Designing a nanobody against an Ornithinimicrobium YlxR family protein

The target is a YlxR family protein from Ornithinimicrobium, possibly a single domain of it, with this sequence: MLLRVVARRDEATGRWILRPDERRRGAGRGAYVHPDPQCLQTAIARRAFGRALRLPAGSQTDASAVQERLEQQQE

The binder is a nanobody (VHH) that starts as: QVQLQESGGGVVGPGGSLRLACAFSGRTFSRYDMAWFRQTPGEERDFVAAIFWLDGSTSYGDFVEGRFTITRDNAKNTVNLQMNFLKPEDTADYYCAARRTVNETLDFDYWGQGTQVTVSS

This is the structural model for those sequences.
């Protein structure tokens, strides 16, 4: 099952914060990733979240919350 | 208990340089995003710089204009802010801040006591 990921603007740092949306209730556009840390790292390296979420060009994303969620799951 | 302690503030002339340091006490420093903020009396706190733990990337406030550089040393549990070409408008209290994982409010959870930077002619 794919994990839905949503973005929220962090006005302080200027980044788009990616958050796991376990119950698929988050408003707005979602991106979907296999719940696997290596798939997450591939998506980060390919800048896939910016495109899937249609963030402004050159946007920086922060996937740390998604990374920690996936680490907890592999226990 | 995360504790943050800033140092390196002082008085310099316009165009001068200062290097601020932030010492982090606590576990798992390598899993914290670290940031610098500044505040002048009567004004809202301004974002200066952040360095993010997941990929080591950085962000800067627009007013920085390439003059400041944030770095971290996970072996020493420190964060530094190199400030060059200082202007009088950079005068402020500078605070180190930390967050482990972005919470729902997007706030930094831990703050230092601040170090004063004064740029005067």
């Amino acid at each position: 099952m794919l994990l839905r990921v949503v973005a929220r603007r962090d006005e302080a740092t200027g980044r788009w914060i990616l958050r796991p949306d376990e119950r698929r209730r988050g408003a707005g556009r979602g991106a979907y990733v296999h719940p696997d840390p290596q798939c997450l790292q591939t998506a980060i390296a390919r800048r896939a979240f910016g495109r899937a979420l249609r963030l402004p060009a050159g946007s920086q994303t922060d996937a740390s919350a998604v990374q920690e969620r996936l680490e907890q799951q592999q226990e | 208990q995360v504790q943050l302690q800033e140092s390196g503030g002082g008085v310099v002339g316009p165009g001068g340089s200062l290097r601020l340091a932030c010492a982090f006490s606590g576990r798992t420093f390598s899993r914290y995003d670290m940031a610098w903020f500044r505040q002048t009396p009567g004004e809202e706190r301004d974002f200066v710089a952040a360095i993010f733990w997941l990929d080591g990337s950085t962000s800067y406030g627009d007013f920085v204009e390439g003059r400041f550089t944030i770095t971290r040393d996970n072996a020493k549990n420190t964060v530094n802010l190199q400030m060059n070409f200082l202007k009088p408008e950079d005068t402020a209290d500078y605070y180190c801040a930390a967050r482990r994982t972005v919470n729902e409010t997007l706030d930094f959870d831990y703050w230092g006591q601040g170090t004063q930077v004064t740029v005067s002619s």

Numbering runs sequentially along each chain, without an antibody scheme. The target's site includes strand residues Arg8, Asp10, Arg15, Ile17 and Arg19, loop residues Ala12, Thr13, Gln60 and Asp62, and helical residues Ser64, Gln67, Glu68 and Glu71. The nanobody meets it with its three binding loops, CDR1 to CDR3, and part of its framework.

Every structure and effect described here comes from computational prediction, not measurement. Each variant mutates the nanobody that is the running best and is compared with it.

1. What does p.Asp33Asn + p.Thr105Pro do to the starting design? Result: predicted binding is much stronger, and this variant becomes the running best. In CDR1, Asp33 sits close to the target's Asp62, two negative charges together, whereas neutral Asn33 hydrogen-bonds to it. The binder's Phe52 also trades contact with target Thr13 for Asp62, and its Leu106 leaves target Arg8 and Ile17. Position 105 in CDR3 makes no lasting contact with either side chain. Relief of repulsion is a likely explanation, but proline may also shape the loop, and the two effects cannot be separated.

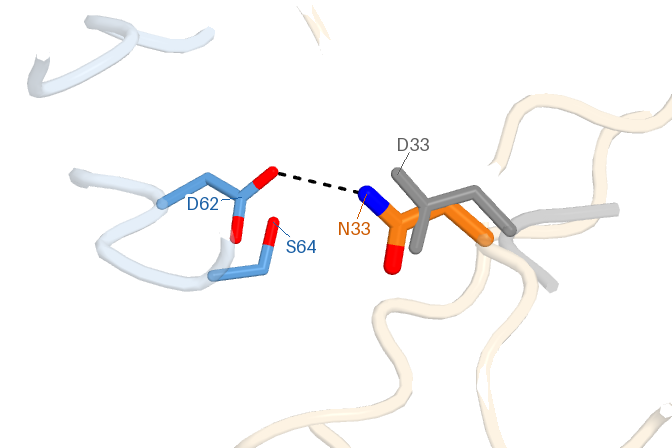
The p.Asp33Asn site, with the old side chain gray, the new one orange, and target Asp62 and Ser64 blue. Only one of the repeated predictions is pictured each time, with dashes for its possible hydrogen bonds; the text counts only contacts that most of the models share.

2. How does p.Thr101Lys + p.Glu104Gln in CDR3 fare? Result: predicted binding is about the same, and the running best stands. Thr101 grazes target Glu68, while Lys101 finds no stable partner. Position 104 swaps a faint contact with target Arg19 for packing against Arg8. A positive charge placed near an acid does not necessarily pair with it.

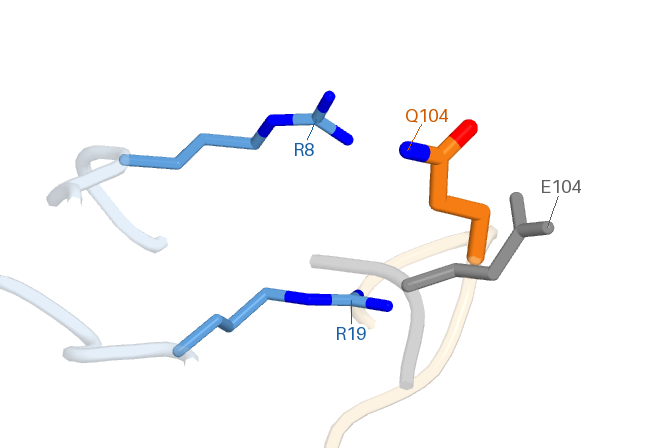
The p.Glu104Gln site with target Arg8 and Arg19.

3. What follows from p.Leu106Thr in CDR3? Result: the modelled interaction is essentially unchanged, so Leu106 stays. Both side chains only brush target Asp10, which suggests that the smaller, polar threonine has little to lose here. The binder's Val102 gives up its contacts with target Ile17 and Arg19 at no evident cost.

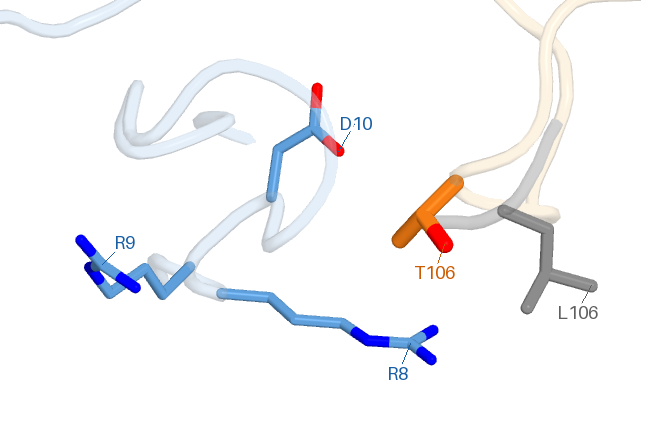
The p.Leu106Thr site with target Arg8, Arg9 and Asp10.

4. Does p.Thr101Asp make a difference? Result: the predicted effect is neutral, and the mutation is not kept. The light touch on target Glu68 disappears, and aspartate, like lysine before it, settles on no partner. This CDR3 side chain seems to contribute little.

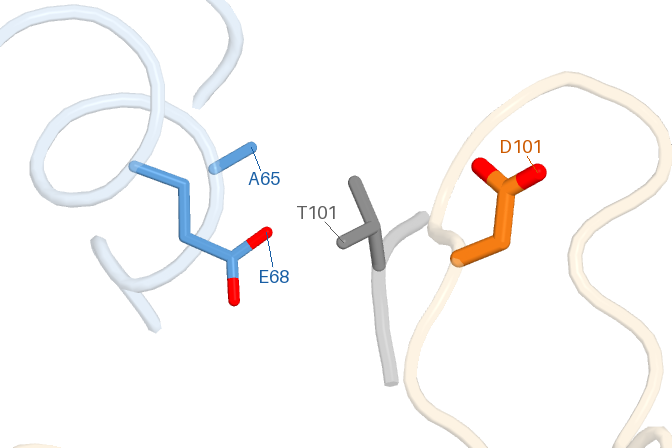
The p.Thr101Asp site with target Ala65 and Glu68.

5. What happens with p.Phe52Glu + p.Val102Glu? Result: the variant is predicted to bind far more weakly and is set aside. In the running best, Phe52 of CDR2 lies against target Arg15 and Asp62, while Val102 of CDR3 touches Ile17 and makes a backbone hydrogen bond to Arg19. The variant cannot be placed reliably, so its contacts are unknown. Lost hydrophobic packing and new negative charge near Asp62 are plausible causes, but neither mutation can be blamed alone.

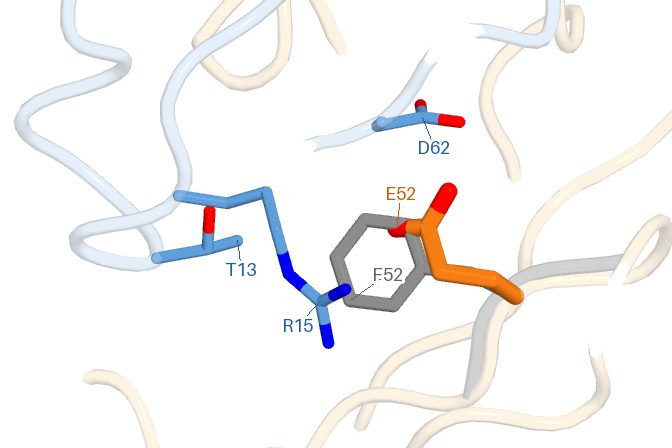
The p.Phe52Glu site, overlaid on the earlier design's pose, with target Thr13, Arg15 and Asp62.

6. How does the interface respond to p.Arg31Phe in CDR1? Result: the modelled interaction gets much weaker, and Arg31 stays. Arginine forms salt bridges with target Glu68 and Glu71. Phenylalanine rests against the same residues but cannot complement their charge, which probably explains the loss. Other contacts shift too: the binder's Trp53 leaves Glu68, and its Val102 moves from target Ile17 to Ala65 and Glu68.

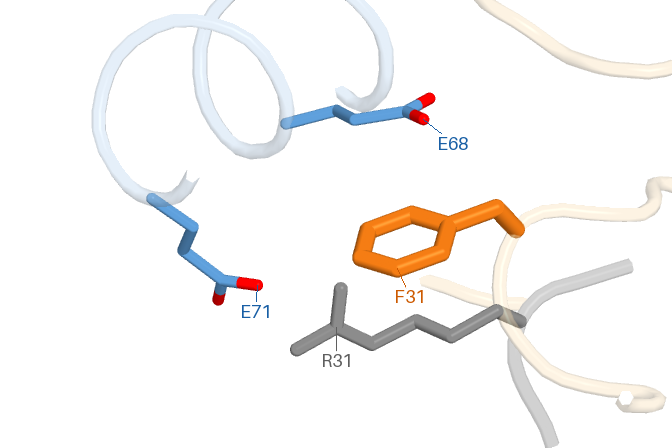
The p.Arg31Phe site with target Glu68 and Glu71.

7. What is the effect of p.Arg31Tyr + p.Arg99Leu? Result: the pair is predicted to diminish binding greatly and is dropped. Neither replacement can supply the old salt bridges, from Arg31 to target Glu68 and Glu71 and from Arg99 in CDR3 to target Asp10. No trustworthy pose emerges, so lost charge pairing is an inference, and each mutation's share is unknown.

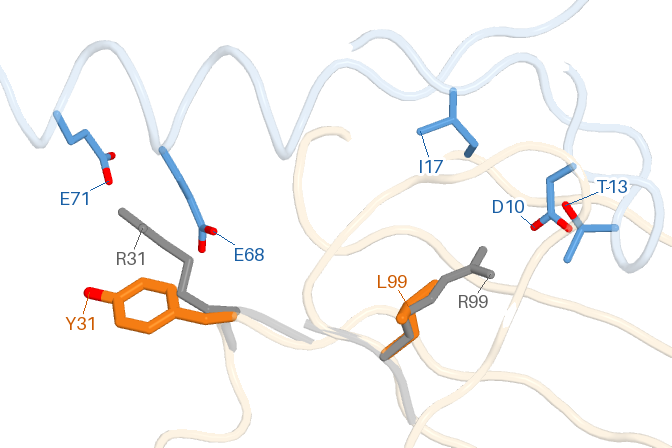
The p.Arg31Tyr + p.Arg99Leu sites, overlaid on the earlier design's pose, with target Asp10, Thr13, Ile17, Glu68 and Glu71.

8. What comes of p.Ser57Asp in CDR2? Result: predicted binding is much weaker, so serine remains. Ser57 hydrogen-bonds to target Arg15. Asp57 packs against that arginine and forms a salt bridge with it, while the binder's Phe52 gains contact with target Thr13. These contacts look favorable and do not explain the outcome.

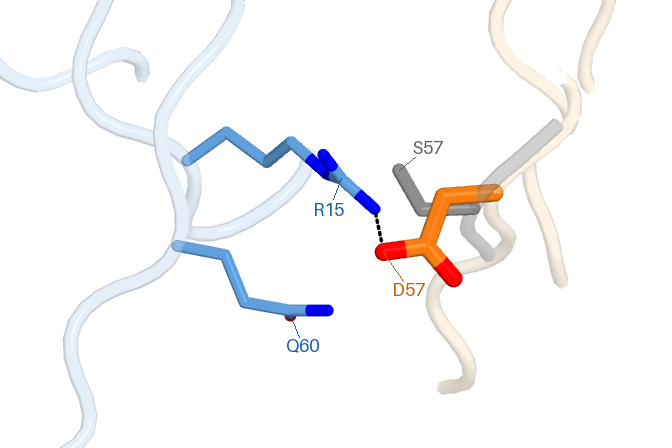
The p.Ser57Asp site with target Arg15 and Gln60.

9. Where does p.Ser59Gln in CDR2 lead? Result: predicted binding holds level, leaving the running best in place. Ser59 hydrogen-bonds to target Arg15 and Gln60. The longer glutamine keeps the bond to Arg15 and leans on it, but exchanges Gln60 for the backbone of Thr13. The binder's Glu104 also gains a salt bridge with target Arg19. One polar network apparently substitutes for another.

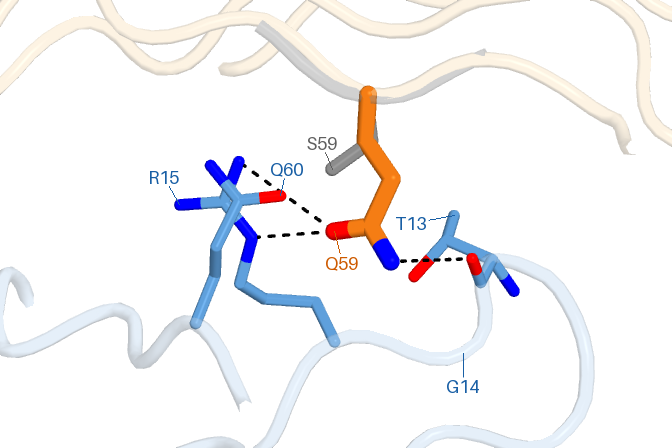
The p.Ser59Gln site with target Thr13, Gly14, Arg15 and Gln60.

10. How does p.Leu106Tyr compare? Result: the modelled interaction is about as strong as before, and leucine is retained. Tyrosine packs against target Ile17, where leucine only skims Asp10. An added contact alone is evidently no guarantee of a predicted gain.

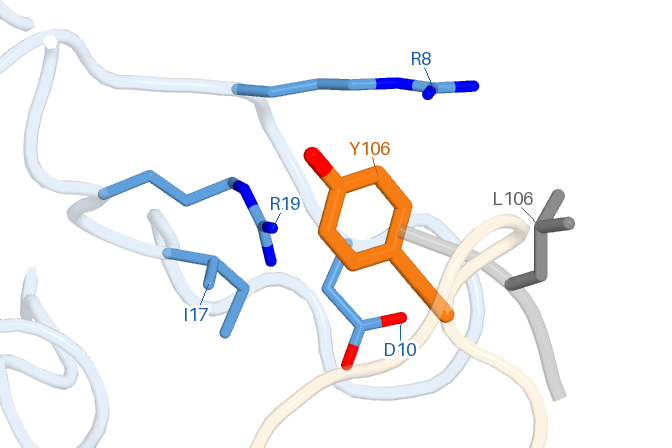
The p.Leu106Tyr site with target Arg8, Asp10, Ile17 and Arg19.

11. What does p.Val102Tyr do in CDR3? Result: the variant is predicted to bind more tightly and becomes the running best. Tyr102 lacks valine's backbone hydrogen bond to target Arg19, but keeps the contact with Ile17 and reaches Asp62, both packing against it and hydrogen-bonding to it. The binder's Glu104 now forms a salt bridge with Arg19, and its Leu106 rests against target Arg8. A ring tipped with a hydroxyl seems well suited to a patch that combines a hydrophobic residue with an acid.

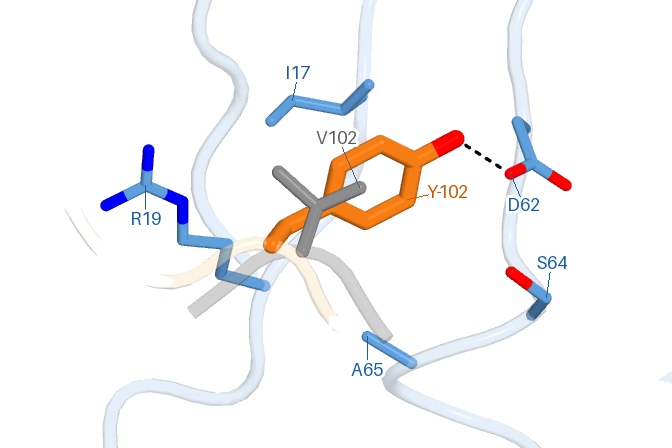
The p.Val102Tyr site with target Ile17, Arg19, Asp62, Ser64 and Ala65.

12. How does p.Ser59Lys + p.Leu106Gly turn out? Result: the predicted effect is strongly negative, and neither mutation is kept. Lys59 lies along target Thr13, Gly14 and Arg15 without serine's hydrogen bonds, bringing positive charge toward an arginine. Gly106 makes a backbone hydrogen bond to target Asp10 but loses leucine's packing against Arg8, Asp10 and Ile17. Either mutation, or both, could be responsible.

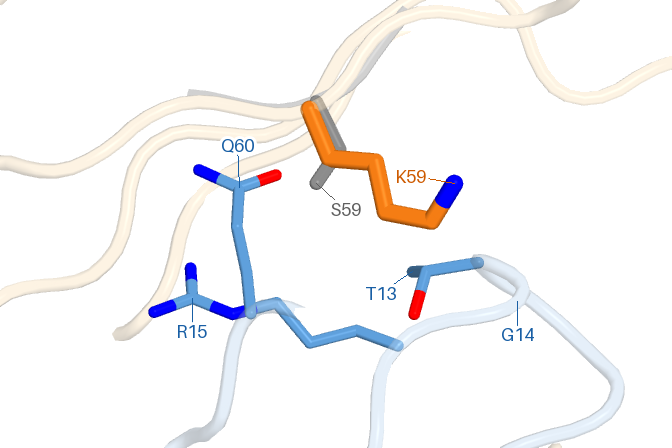
The p.Ser59Lys site with target Thr13, Gly14, Arg15 and Gln60.

13. What about p.Arg100Lys + p.Leu106Asp, both in CDR3? Result: predicted binding hardly moves, and the running best stands. Arg100 forms a salt bridge with target Glu68, which Lys100 scarcely reaches. Asp106 replaces leucine's hydrophobic contacts with a salt bridge to target Arg8 and a hydrogen bond to the backbone of Glu11, but sits near the negative charges of Asp10 and Glu11. Gains and losses may cancel.

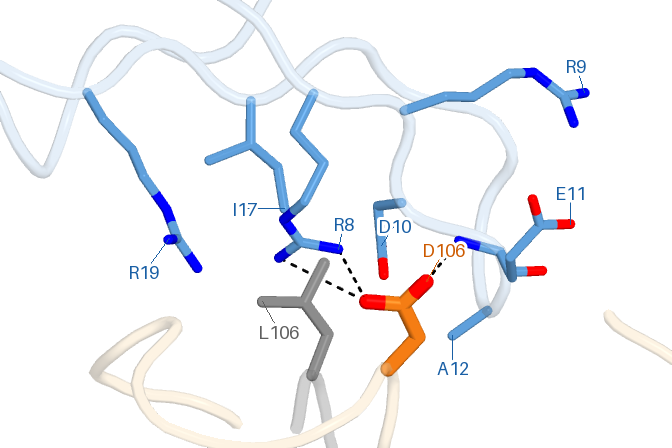
The p.Leu106Asp site with target residues including Arg8, Asp10, Glu11 and Ile17.

14. What does p.Ser59Thr + p.Arg99Tyr bring? Result: the modelled interaction gets far weaker, so the variant is discarded. Its placement is too uncertain to assign contacts. Tyrosine cannot reproduce the salt bridge from Arg99 to target Asp10, and branched threonine might disturb the hydrogen bonds to target Arg15 and Gln60, but the pair leaves the cause open.

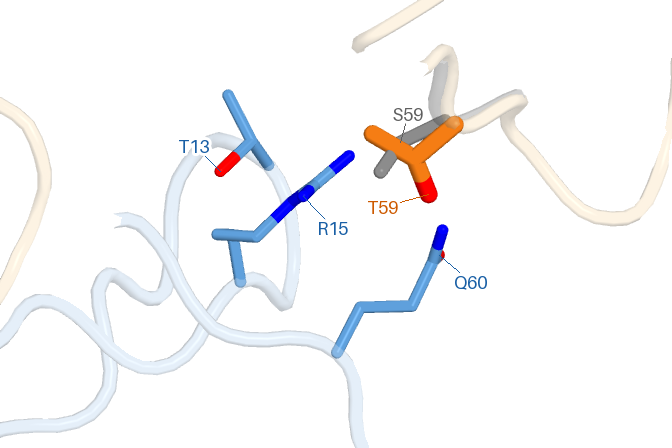
The p.Ser59Thr site, overlaid on the earlier design's pose, with target Thr13, Arg15 and Gln60.

15. How does p.Asn33Trp in CDR1 fare? Result: it is predicted to diminish binding sharply, and Asn33 stays. Tryptophan packs against target Ile17 and Asp62 but loses asparagine's hydrogen bond to Asp62. The binder's Tyr102 also loses both its hydrogen bond and its packing there. The bulky ring probably crowds an arrangement that the small amide permits.

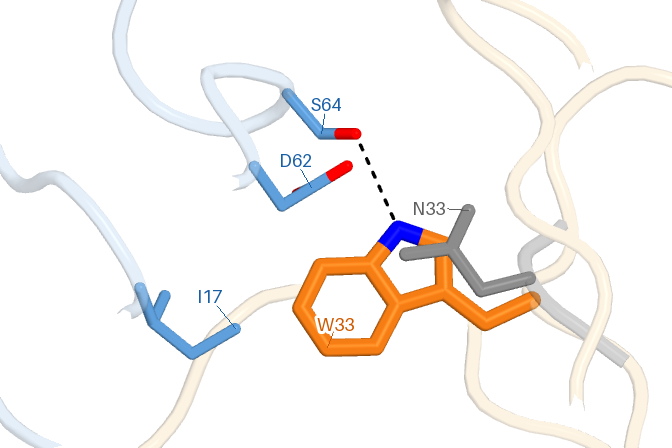
The p.Asn33Trp site with target Ile17, Asp62 and Ser64.

16. What follows from p.Asp55Trp + p.Arg99Asn? Result: predicted binding is far weaker, and the pair is not carried forward. Asp55 in CDR2 only grazes target Ile44, whereas Arg99 pairs with target Asp10. The variant has no dependable pose. Losing that salt bridge is a reasonable suspect, although the added bulk at position 55 may matter too.

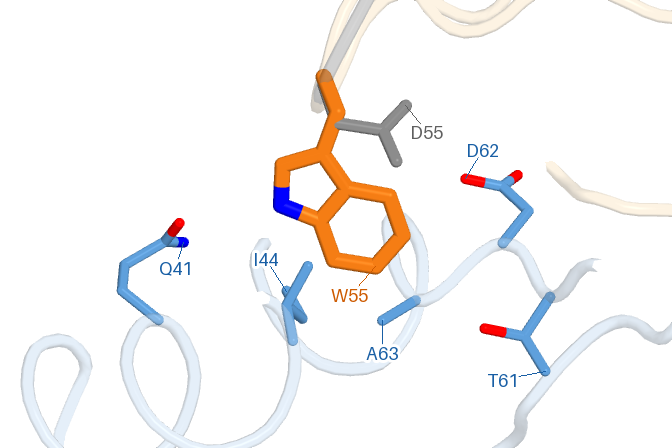
The p.Asp55Trp site, overlaid on the earlier design's pose, with target Gln41, Ile44, Thr61, Asp62 and Ala63.

17. What does p.Ser57Asp do with Tyr102 in the binder? Result: the variant is predicted to bind more weakly, so Ser57 remains. Serine's hydrogen bond to target Arg15 gives way to a salt bridge with it and a hydrogen bond to Gln60. The binder's Trp53 shifts from target Glu68 toward Gln67, and its Leu54 leaves Ser64. The contacts offer no clear explanation, though the cost of stripping water from a carboxylate is one possibility.

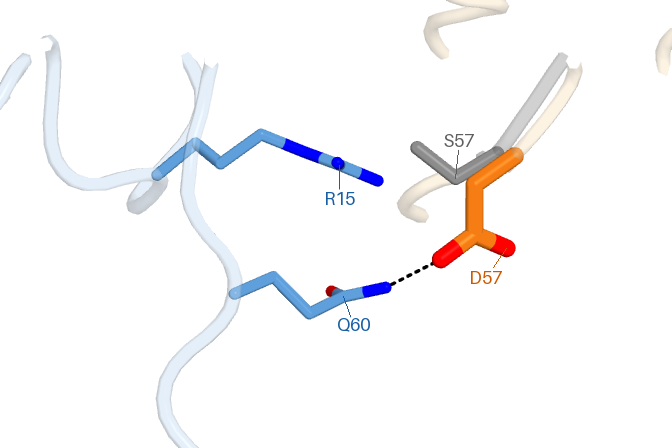
The p.Ser57Asp site with target Arg15 and Gln60.

The overall best is variant 11, which carries p.Asp33Asn + p.Val102Tyr + p.Thr105Pro. It has a confidently modelled interface and is predicted to bind much more tightly than the start. Its sequence is: QVQLQESGGGVVGPGGSLRLACAFSGRTFSRYNMAWFRQTPGEERDFVAAIFWLDGSTSYGDFVEGRFTITRDNAKNTVNLQMNFLKPEDTADYYCAARRTYNEPLDFDYWGQGTQVTVSS

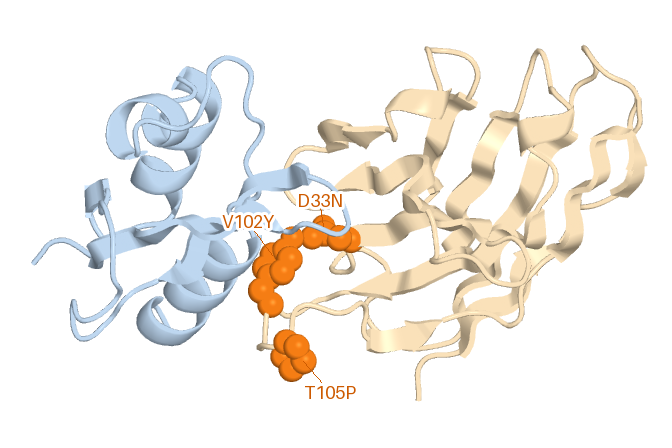
The whole final complex, with the target pale blue, the binder pale orange and the side chains that differ from the start as orange spheres.

The predictions favor a binder that answers the target's acids in different ways. Target Glu68 and Glu71 suit arginine at binder position 31. Target Asp10 appears to suit arginine at 99, although every replacement there comes with another mutation. Around target Asp62 and Ile17, the preference is for neutral hydrogen-bond donors: a compact asparagine at 33 and a tyrosine at 102. Pro105 accompanies them, with its own contribution unresolved.

In CDR2, the favored design packs with Phe52, Trp53 and Leu54 and offers uncharged polar side chains at 57 and 59 to target Arg15 and Gln60. Binder positions 101 and 106 accept several substitutions without predicted gain. The predictions argue against an aromatic at 31, tryptophan at 33 and aspartate at 57, despite the salt bridge it makes. More tentatively, they discourage acids near target Asp62 and lysine beside target Arg15.